Biochemist: The target is chloroplastic translation initiation factor IF-1 from Ulvophyceae: MKKKNNVNGIQLPGIIEECLSNGMFRVTFENGFKALVHISGKIRRYSIRILLEDNVIVELSPYDLSRGRILYRINKKL

The starting binder is a nanobody: EVQLVESGGGLVQPGRSLTLSCAASGFTSNSGFKGWYRQAPGKQRELVAAIINGATYYADSVKGRFTISRDNAKNSIYLQMNSLRPEDTALYYCARTLEIAPGELVMVWGQGTQVTVSS

Predicted starting complex, target first:
């Protein structure tokens, strides 16, 4: 598999609007757009819990912008 | 210690241009989210423009007028603001993520630079 060429997923900051079953979430972005996302392997591997109203970075699918995965949790200021 | 320092704000007439700068220090990686937010009196802070993993984002209200850019050698990002309108009046903040653990970020903010667009 070649490295991503011209079809990289767009990464955007968003907020968890709804926690769904099976590790799925609905995320709202600044422009009001919404996507259905799942946790990434990194989030699962490091046992990062994603909760309602968390700020996250989502990578949207280049093939379906209404779907994506959570790459990072943005923590509150320390 | 990480820091972000904005500059370039000021009072300008409608239709004019300004360039904002944000110099970063203490960051060990150029990866992650880098962006400009603004907050007008009585309003929520909003994302104006961002660079994430090499791609750019712009709020609809500024598309075609504002351009975000970066200079990795100077560890800086810029916001070129053209065709300024009174509605662009706000305190502009530079923001950048810092990864503090795998999968965990914090947002680092500058103190802000005021942009006022008025006759």
């Amino acid at each position: 598999m070649k490295k991503k060429n011209n079809v990289n997923g767009i990464q955007l900051p968003g907020i968890i609007e709804e926690c769904l079953s099976n590790g799925m979430f609905r995320v709202t972005f600044e422009n009001g757009f919404k996507a259905l996302v799942h946790i990434s392997g990194k989030i699962r591997r490091y046992s990062i819990r994603i909760l309602l109203e968390d700020n996250v970075i989502v990578e949207l699918s280049p093939y379906d912008l209404s779907r994506g995965r959570i790459l990072y949790r943005i923590n509150k200021k320390l | 210690e990480v820091q972000l320092v904005e500059s370039g704000g000021g009072l300008v007439q409608p239709g004019r241009s300004l360039t904002l700068s944000c110099a970063a220090s203490g960051f060990t990686s150029n990866s992650g989210f880098k962006g400009w937010y603004r907050q007008a009196p009585g309003k929520q802070r909003e994302l104006v423009a961002a660079i994430i993993n090499g791609a750019t984002y712009y709020a609809d209200s500024v598309k075609g007028r504002f351009t975000i850019s970066r200079d990795n050698a100077k560890n800086s990002i810029y916001l070129q603001m053209n065709s300024l309108r009174p509605e662009d009046t706000a305190l502009y903040y530079c923001a950048r993520t810092l990864e503090i653990a795998p999968g965990e970020l914090v947002m680092v903010w500058g103190q802000g630079t005021q942009v006022t667009v008025s006759s």

Where do they meet?

Structural biologist: Every structure and binding effect here is computed, not measured. Numbering runs sequentially along each chain, without an antibody scheme. The binder's CDR3 loop pairs with the target's backbone at Arg73 and Asn75 and reaches Tyr46 on a helix. CDR1 and CDR2 cover the target strand from Gln11 to Pro13.

Biochemist: What does Pro102→Met do in the first round?

Structural biologist: It is predicted to destabilize the complex greatly. The CDR3 proline rests against the target's Tyr46, while the methionine variant cannot be placed reliably. The rigid ring may help shape the loop.

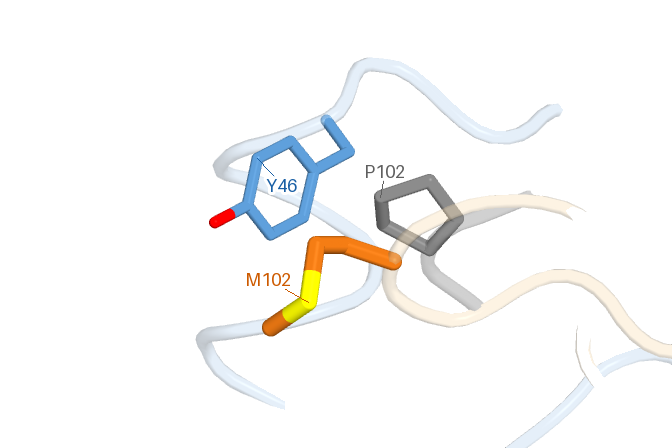
Pro102→Met beside the target's Tyr46, with the old side chain gray, the new one orange and target residues blue. Dashes in these pictures mark polar contacts in a single prediction; the discussion ignores those that don't recur across predictions.

Biochemist: And Tyr57→Asn, in CDR2?

Structural biologist: Predicted affinity is about the same. Tyrosine lies against the target's Leu12 and asparagine only grazes it, so that packing seems dispensable here. The start remains the working design.

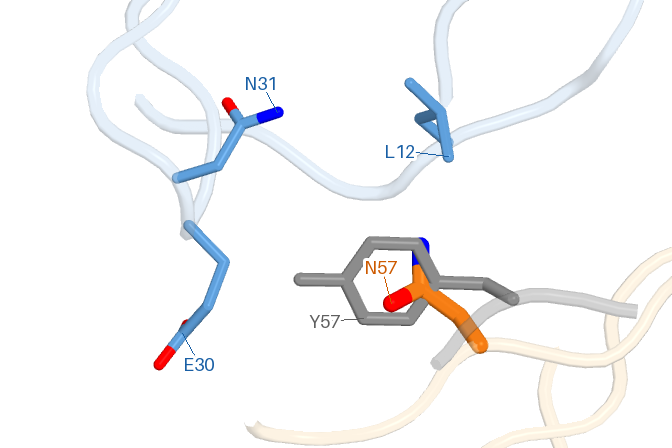
Tyr57→Asn with the target's Leu12, Glu30 and Asn31.

Biochemist: What about Tyr57→Glu?

Structural biologist: That is expected to be a weaker binder, and its placement is uncertain. Since neutral asparagine is tolerated, the trouble may be a negative charge near the target's Glu30.

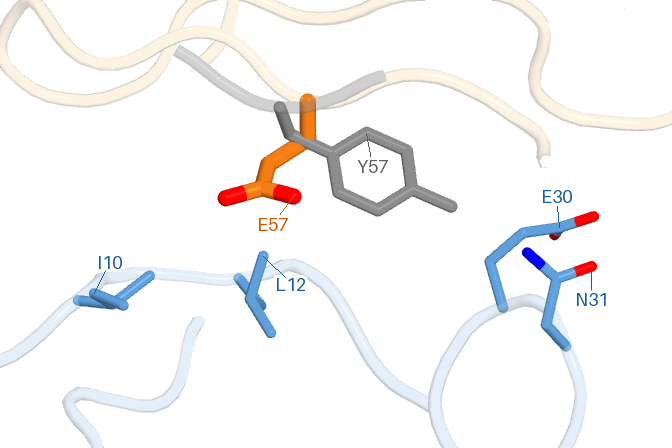
Tyr57→Glu with the target's Ile10, Leu12, Glu30 and Asn31.

Biochemist: How does Leu105→Val fare in CDR3?

Structural biologist: Predicted affinity is much higher, and this becomes the working design. Valine keeps leucine's packing against the target's Tyr72 and Ile74 and its backbone pairing with Arg73 and Asn75, though another hydrogen bond to Asn75 goes. The binder's Ala55 and Thr97 now meet the target's Ile10 and Ile57, respectively, and its Glu99 forms a salt bridge with Lys42. A shorter, strand-favoring side chain may let the whole nanobody settle better.

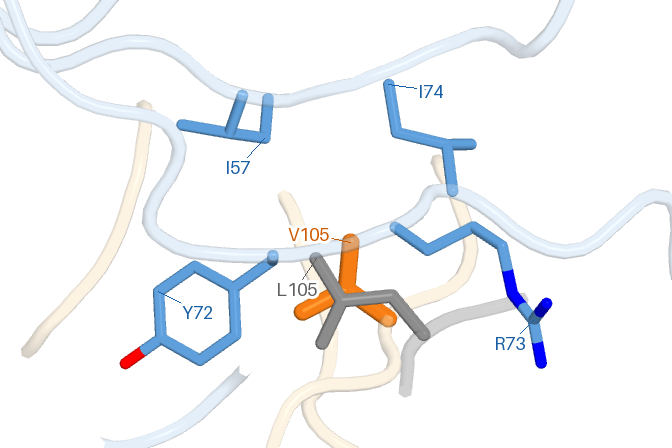
Leu105→Val with the target's Ile57, Tyr72, Arg73 and Ile74.

Biochemist: And Val105→Met at the same spot?

Structural biologist: The result is expected to be a far weaker binder. Methionine retains the backbone pairing and the target's Tyr72 but loses Ile74, which the binder's Met107 picks up. The binder's Tyr57 and Ile100 also leave the target's Ile10 and Asn75. A long side chain probably disturbs the fit, so valine stays.

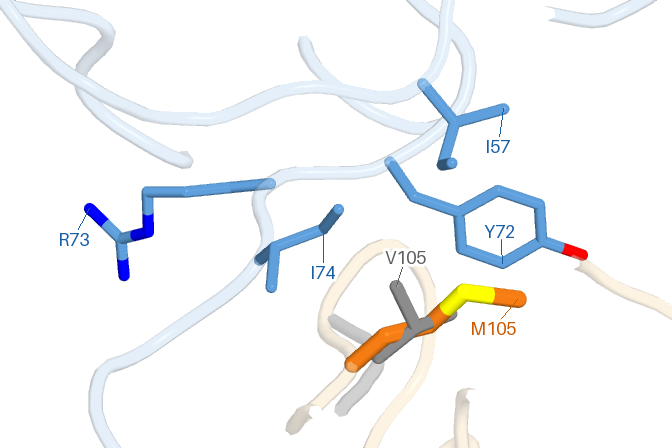
Val105→Met with the target's Ile57, Tyr72, Arg73 and Ile74.

Biochemist: What comes of Phe33→Ile + Met107→Ile?

Structural biologist: Together they are predicted to destabilize the complex severely. In the working design, CDR1's Phe33 covers the target's Leu12 and Pro13, and CDR3's Met107 also touches Pro13. The variant yields no trustworthy arrangement. Isoleucines may cover this nonpolar patch poorly, but neither swap can be blamed alone.

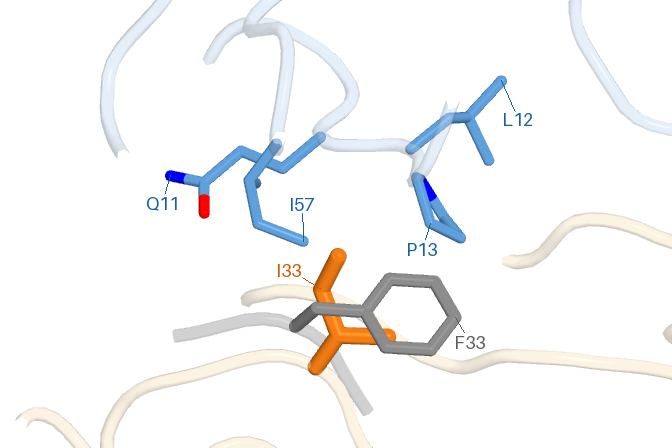
Phe33→Ile with the target's Gln11, Leu12, Pro13 and Ile57.

Biochemist: How about Ala55→Ser in CDR2?

Structural biologist: Predicted affinity is essentially unchanged. Serine still touches the target's Ile10 and adds a hydrogen bond to the backbone of Asn8, which may only repay the cost of taking its hydroxyl out of water. Alanine stays.

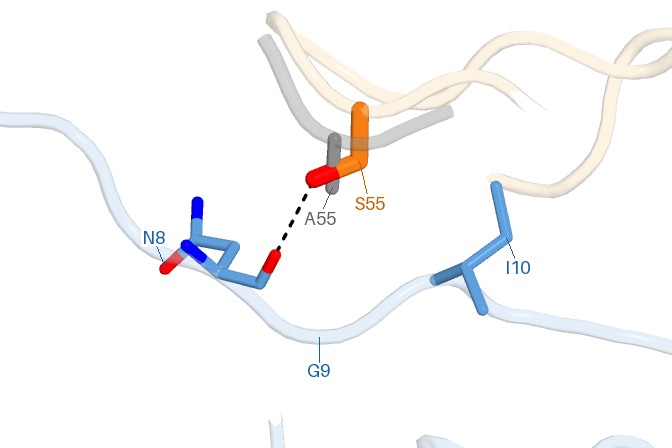
Ala55→Ser with the target's Asn8, Gly9 and Ile10.

Biochemist: What happens with Gly103→Trp in CDR3?

Structural biologist: It is predicted to stabilize the complex and is carried forward. Glycine offers only a backbone hydrogen bond to the target's Arg73. Tryptophan keeps that and lays its ring against Tyr46 and Ile48. The binder's Glu99 trades its Lys42 salt bridge for a hydrogen bond to the target's Tyr72, its Pro102 backbone bonds to Lys42, and its Glu104 loses a hydrogen bond to Asn75. The newly covered nonpolar surface probably outweighs the losses.

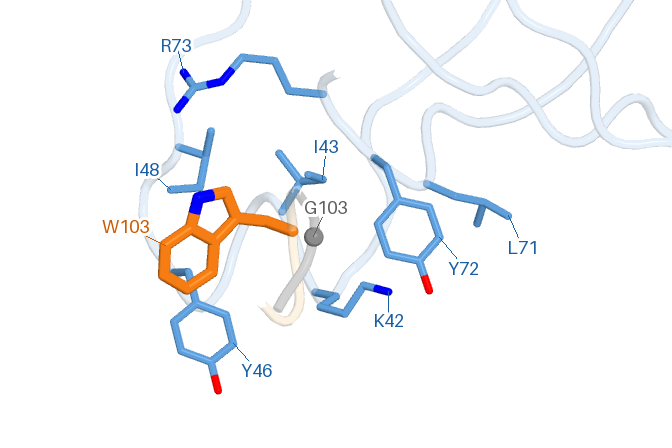
Gly103→Trp with the target's Lys42, Tyr46, Ile48 and Arg73.

Biochemist: And next door, Pro102→Tyr?

Structural biologist: Predicted affinity is much lower. Proline sits against the target's Lys42 and Tyr46, whereas tyrosine leaves the docking unresolved. As with methionine, I suspect the loop needs proline's compact shape and restricted backbone.

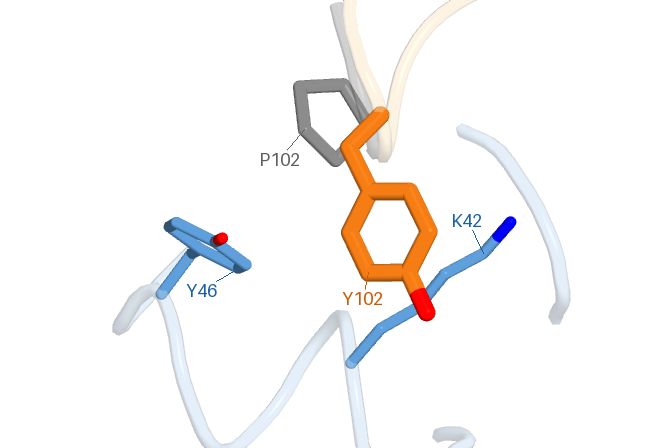
Pro102→Tyr with the target's Lys42 and Tyr46.

Biochemist: What does the round with Ala50→Tyr show?

Structural biologist: This CDR2 variant is expected to be a much weaker binder. Alanine hardly reaches the target's Ile10 and Leu12, while tyrosine presses on both and hydrogen-bonds to the Gln11 backbone. However, the binder's Ile52 and Ala55 lose Ile10, and its Tyr57 loses Leu12. The large ring appears to make its contacts by displacing its neighbors.

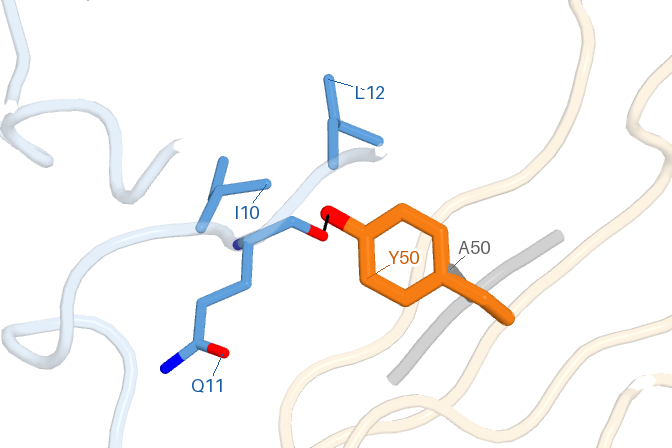
Ala50→Tyr with the target's Ile10, Gln11 and Leu12.

Biochemist: And Thr97→Leu + Trp103→Phe, both in CDR3?

Structural biologist: The pair is predicted to destabilize the complex strongly. Threonine touches the target's Ile57 and tryptophan spans Tyr46 and Ile48, but no dependable model emerges for their replacements. Leucine might crowd its site, or phenylalanine might cover too little; this round cannot separate the two.

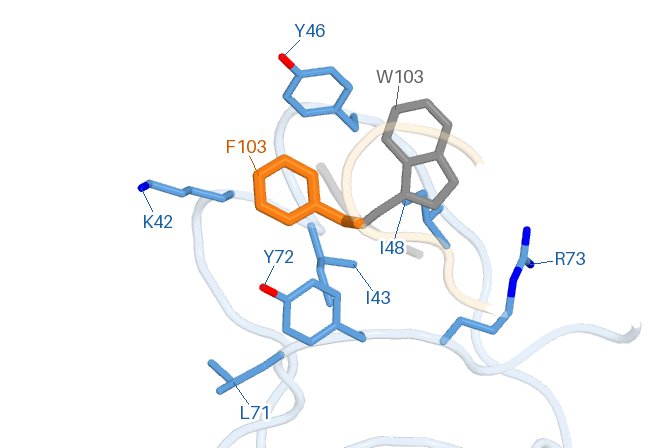
Trp103→Phe with the target's Lys42, Tyr46, Ile48 and Arg73.

Biochemist: What about Glu99→Trp in that loop?

Structural biologist: Predicted affinity is far lower. Glutamate lies against the target's Tyr72 and hydrogen-bonds to it. The tryptophan variant has no convincing placement, so it is only an inference that the ring is too bulky.

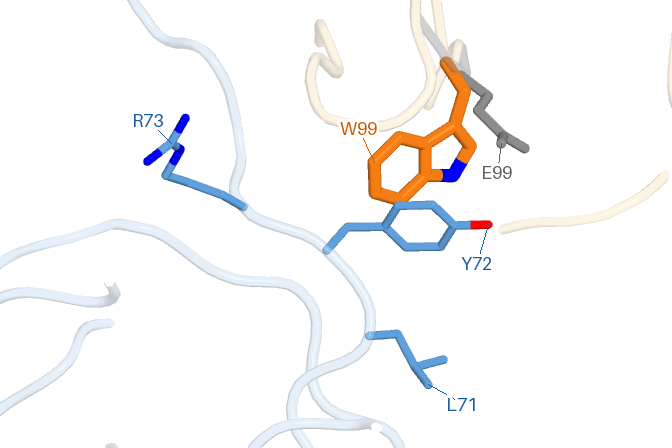
Glu99→Trp, laid onto the earlier design's pose, with the target's Leu71, Tyr72 and Arg73.

Biochemist: How does Ile51→Phe + Thr56→Ala turn out in CDR2?

Structural biologist: It is expected to give a much weaker binder. Both original residues just brush the target's Ile10, and neither replacement holds a consistent contact. The binder's framework Leu47 gains packing against the target's Glu30, but its Ala55 and Tyr57 lose Ile10 and Leu12, respectively. Either swap might act indirectly by reshaping the loop.

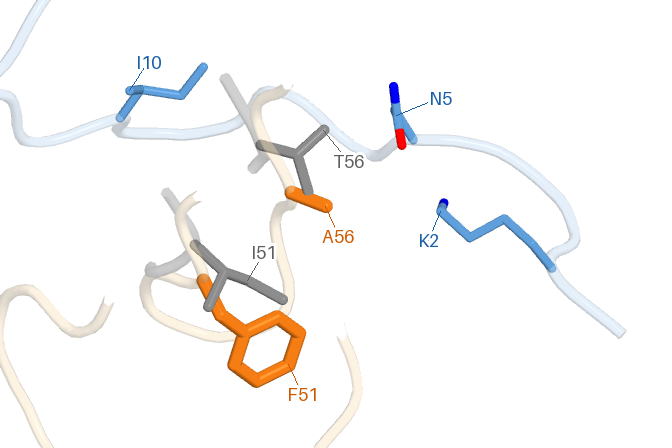
Ile51→Phe + Thr56→Ala with the target's Lys2, Asn5 and Ile10.

Biochemist: And Asn53→Val + Thr56→Val?

Structural biologist: Here predicted affinity is sharply lower. Val53 rests on the target's Asn8, which asparagine only skims, while Val56 loses threonine's faint touch on Ile10. The binder's Glu99 also loses its hydrogen bond to Tyr72. These modest changes don't explain so large a drop.

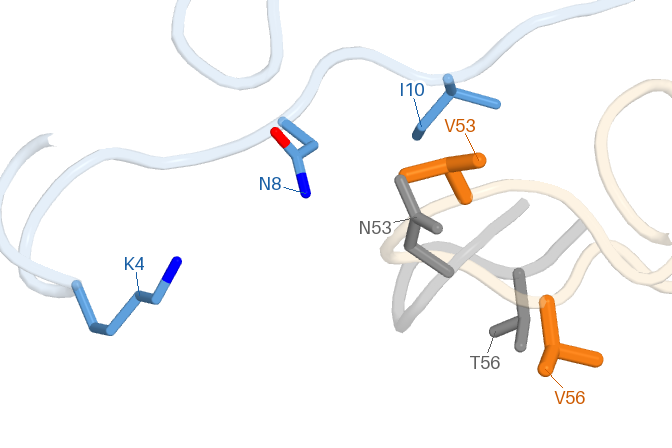
Asn53→Val + Thr56→Val with the target's Lys4, Asn8 and Ile10.

Biochemist: What does Val105→Ile do?

Structural biologist: It is predicted to destabilize the complex greatly. Valine fits against the target's Tyr72 and Ile74, yet with one more carbon the binder cannot be positioned with confidence. Both residues are beta-branched, so alongside leucine and methionine this suggests a tight size limit.

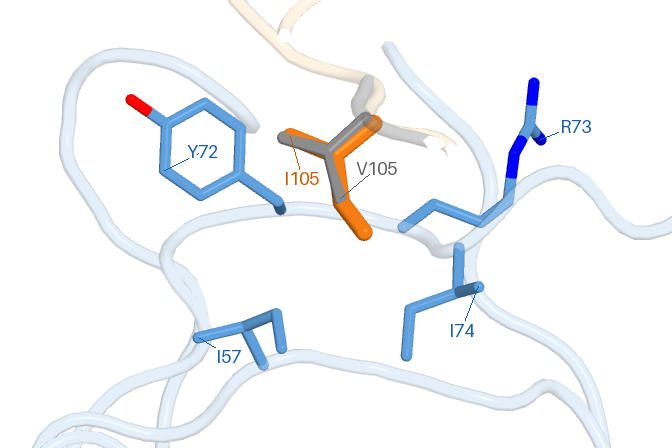
Val105→Ile with the target's Ile57, Tyr72, Arg73 and Ile74.

Biochemist: What about Ile52→Asn + Asn53→Asp in CDR2?

Structural biologist: Predicted affinity is higher, and both swaps enter the working design. Asn52 keeps isoleucine's packing against the target's Ile10 and Gln11 and adds hydrogen bonds to the backbone of Gly9 and Gln11. Residue 53 goes from grazing the target's Asn8 to making a backbone hydrogen bond with it, although the binder's Glu99 loses its bond to Tyr72. Satisfying exposed backbone groups plausibly helps, but the credit belongs to the pair.

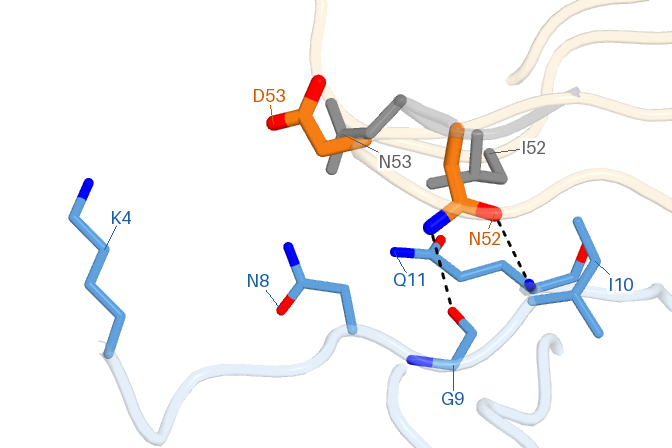
Ile52→Asn + Asn53→Asp with the target's Asn8, Gly9, Ile10 and Gln11.

Biochemist: And Asp53→Leu + Ala55→Val?

Structural biologist: That combination is expected to be a far weaker binder. Leucine scarcely reaches the target's Asn8 and loses the hydrogen bond there, while valine touches Ile10 as alanine does. The binder's Asn52 loses its bond to the Gln11 backbone, and its Val106 leaves the target's Leu78. Added nonpolar bulk at either position may unsettle the polar network.

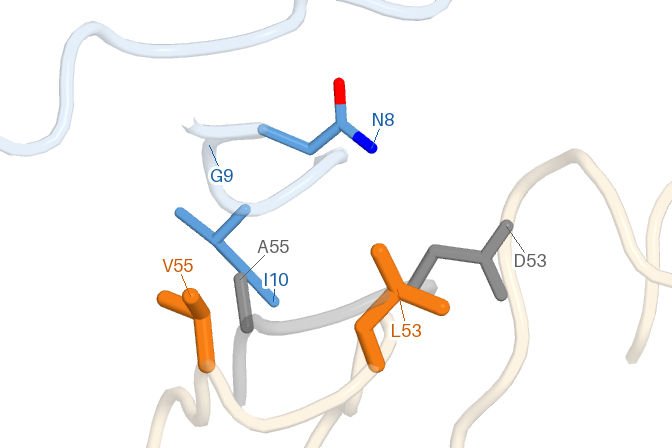
Asp53→Leu + Ala55→Val with the target's Asn8, Gly9 and Ile10.

Biochemist: Which design ranks highest overall?

Structural biologist: The one carrying Ile52→Asn + Asn53→Asp + Gly103→Trp + Leu105→Val. Its interface is modelled confidently, and its predicted affinity is much higher than the start's. Its sequence is: EVQLVESGGGLVQPGRSLTLSCAASGFTSNSGFKGWYRQAPGKQRELVAAINDGATYYADSVKGRFTISRDNAKNSIYLQMNSLRPEDTALYYCARTLEIAPWEVVMVWGQGTQVTVSS

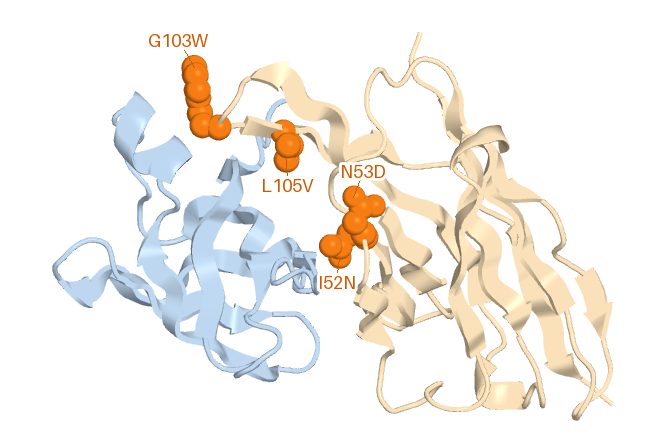
The whole final complex, with the target pale blue, the binder pale orange and side chains that differ from the start as orange spheres.

Biochemist: So what does this target want from a binder?

Structural biologist: The predictions favor a CDR3 that pairs with the target's backbone at Arg73 and Asn75, with the binder's Glu104 forming a salt bridge to Arg73. Within that loop, they favor compact valine at 105 against the target's Tyr72 and Ile74, tryptophan at 103 over Tyr46 and Ile48, and proline at 102. In CDR2 they favor polar Asn52 and Asp53 together, hydrogen-bonding along the target from Asn8 to Gln11. The binder's Phe33 and Met107 supply nonpolar cover for the target's Pro13.

They disfavor side chains larger than valine at binder position 105, big aromatic rings at 50 or 99, glutamate at 57, and the paired nonpolar swaps in CDR2. An added contact seems to help only when the rest of the interface stays largely in place.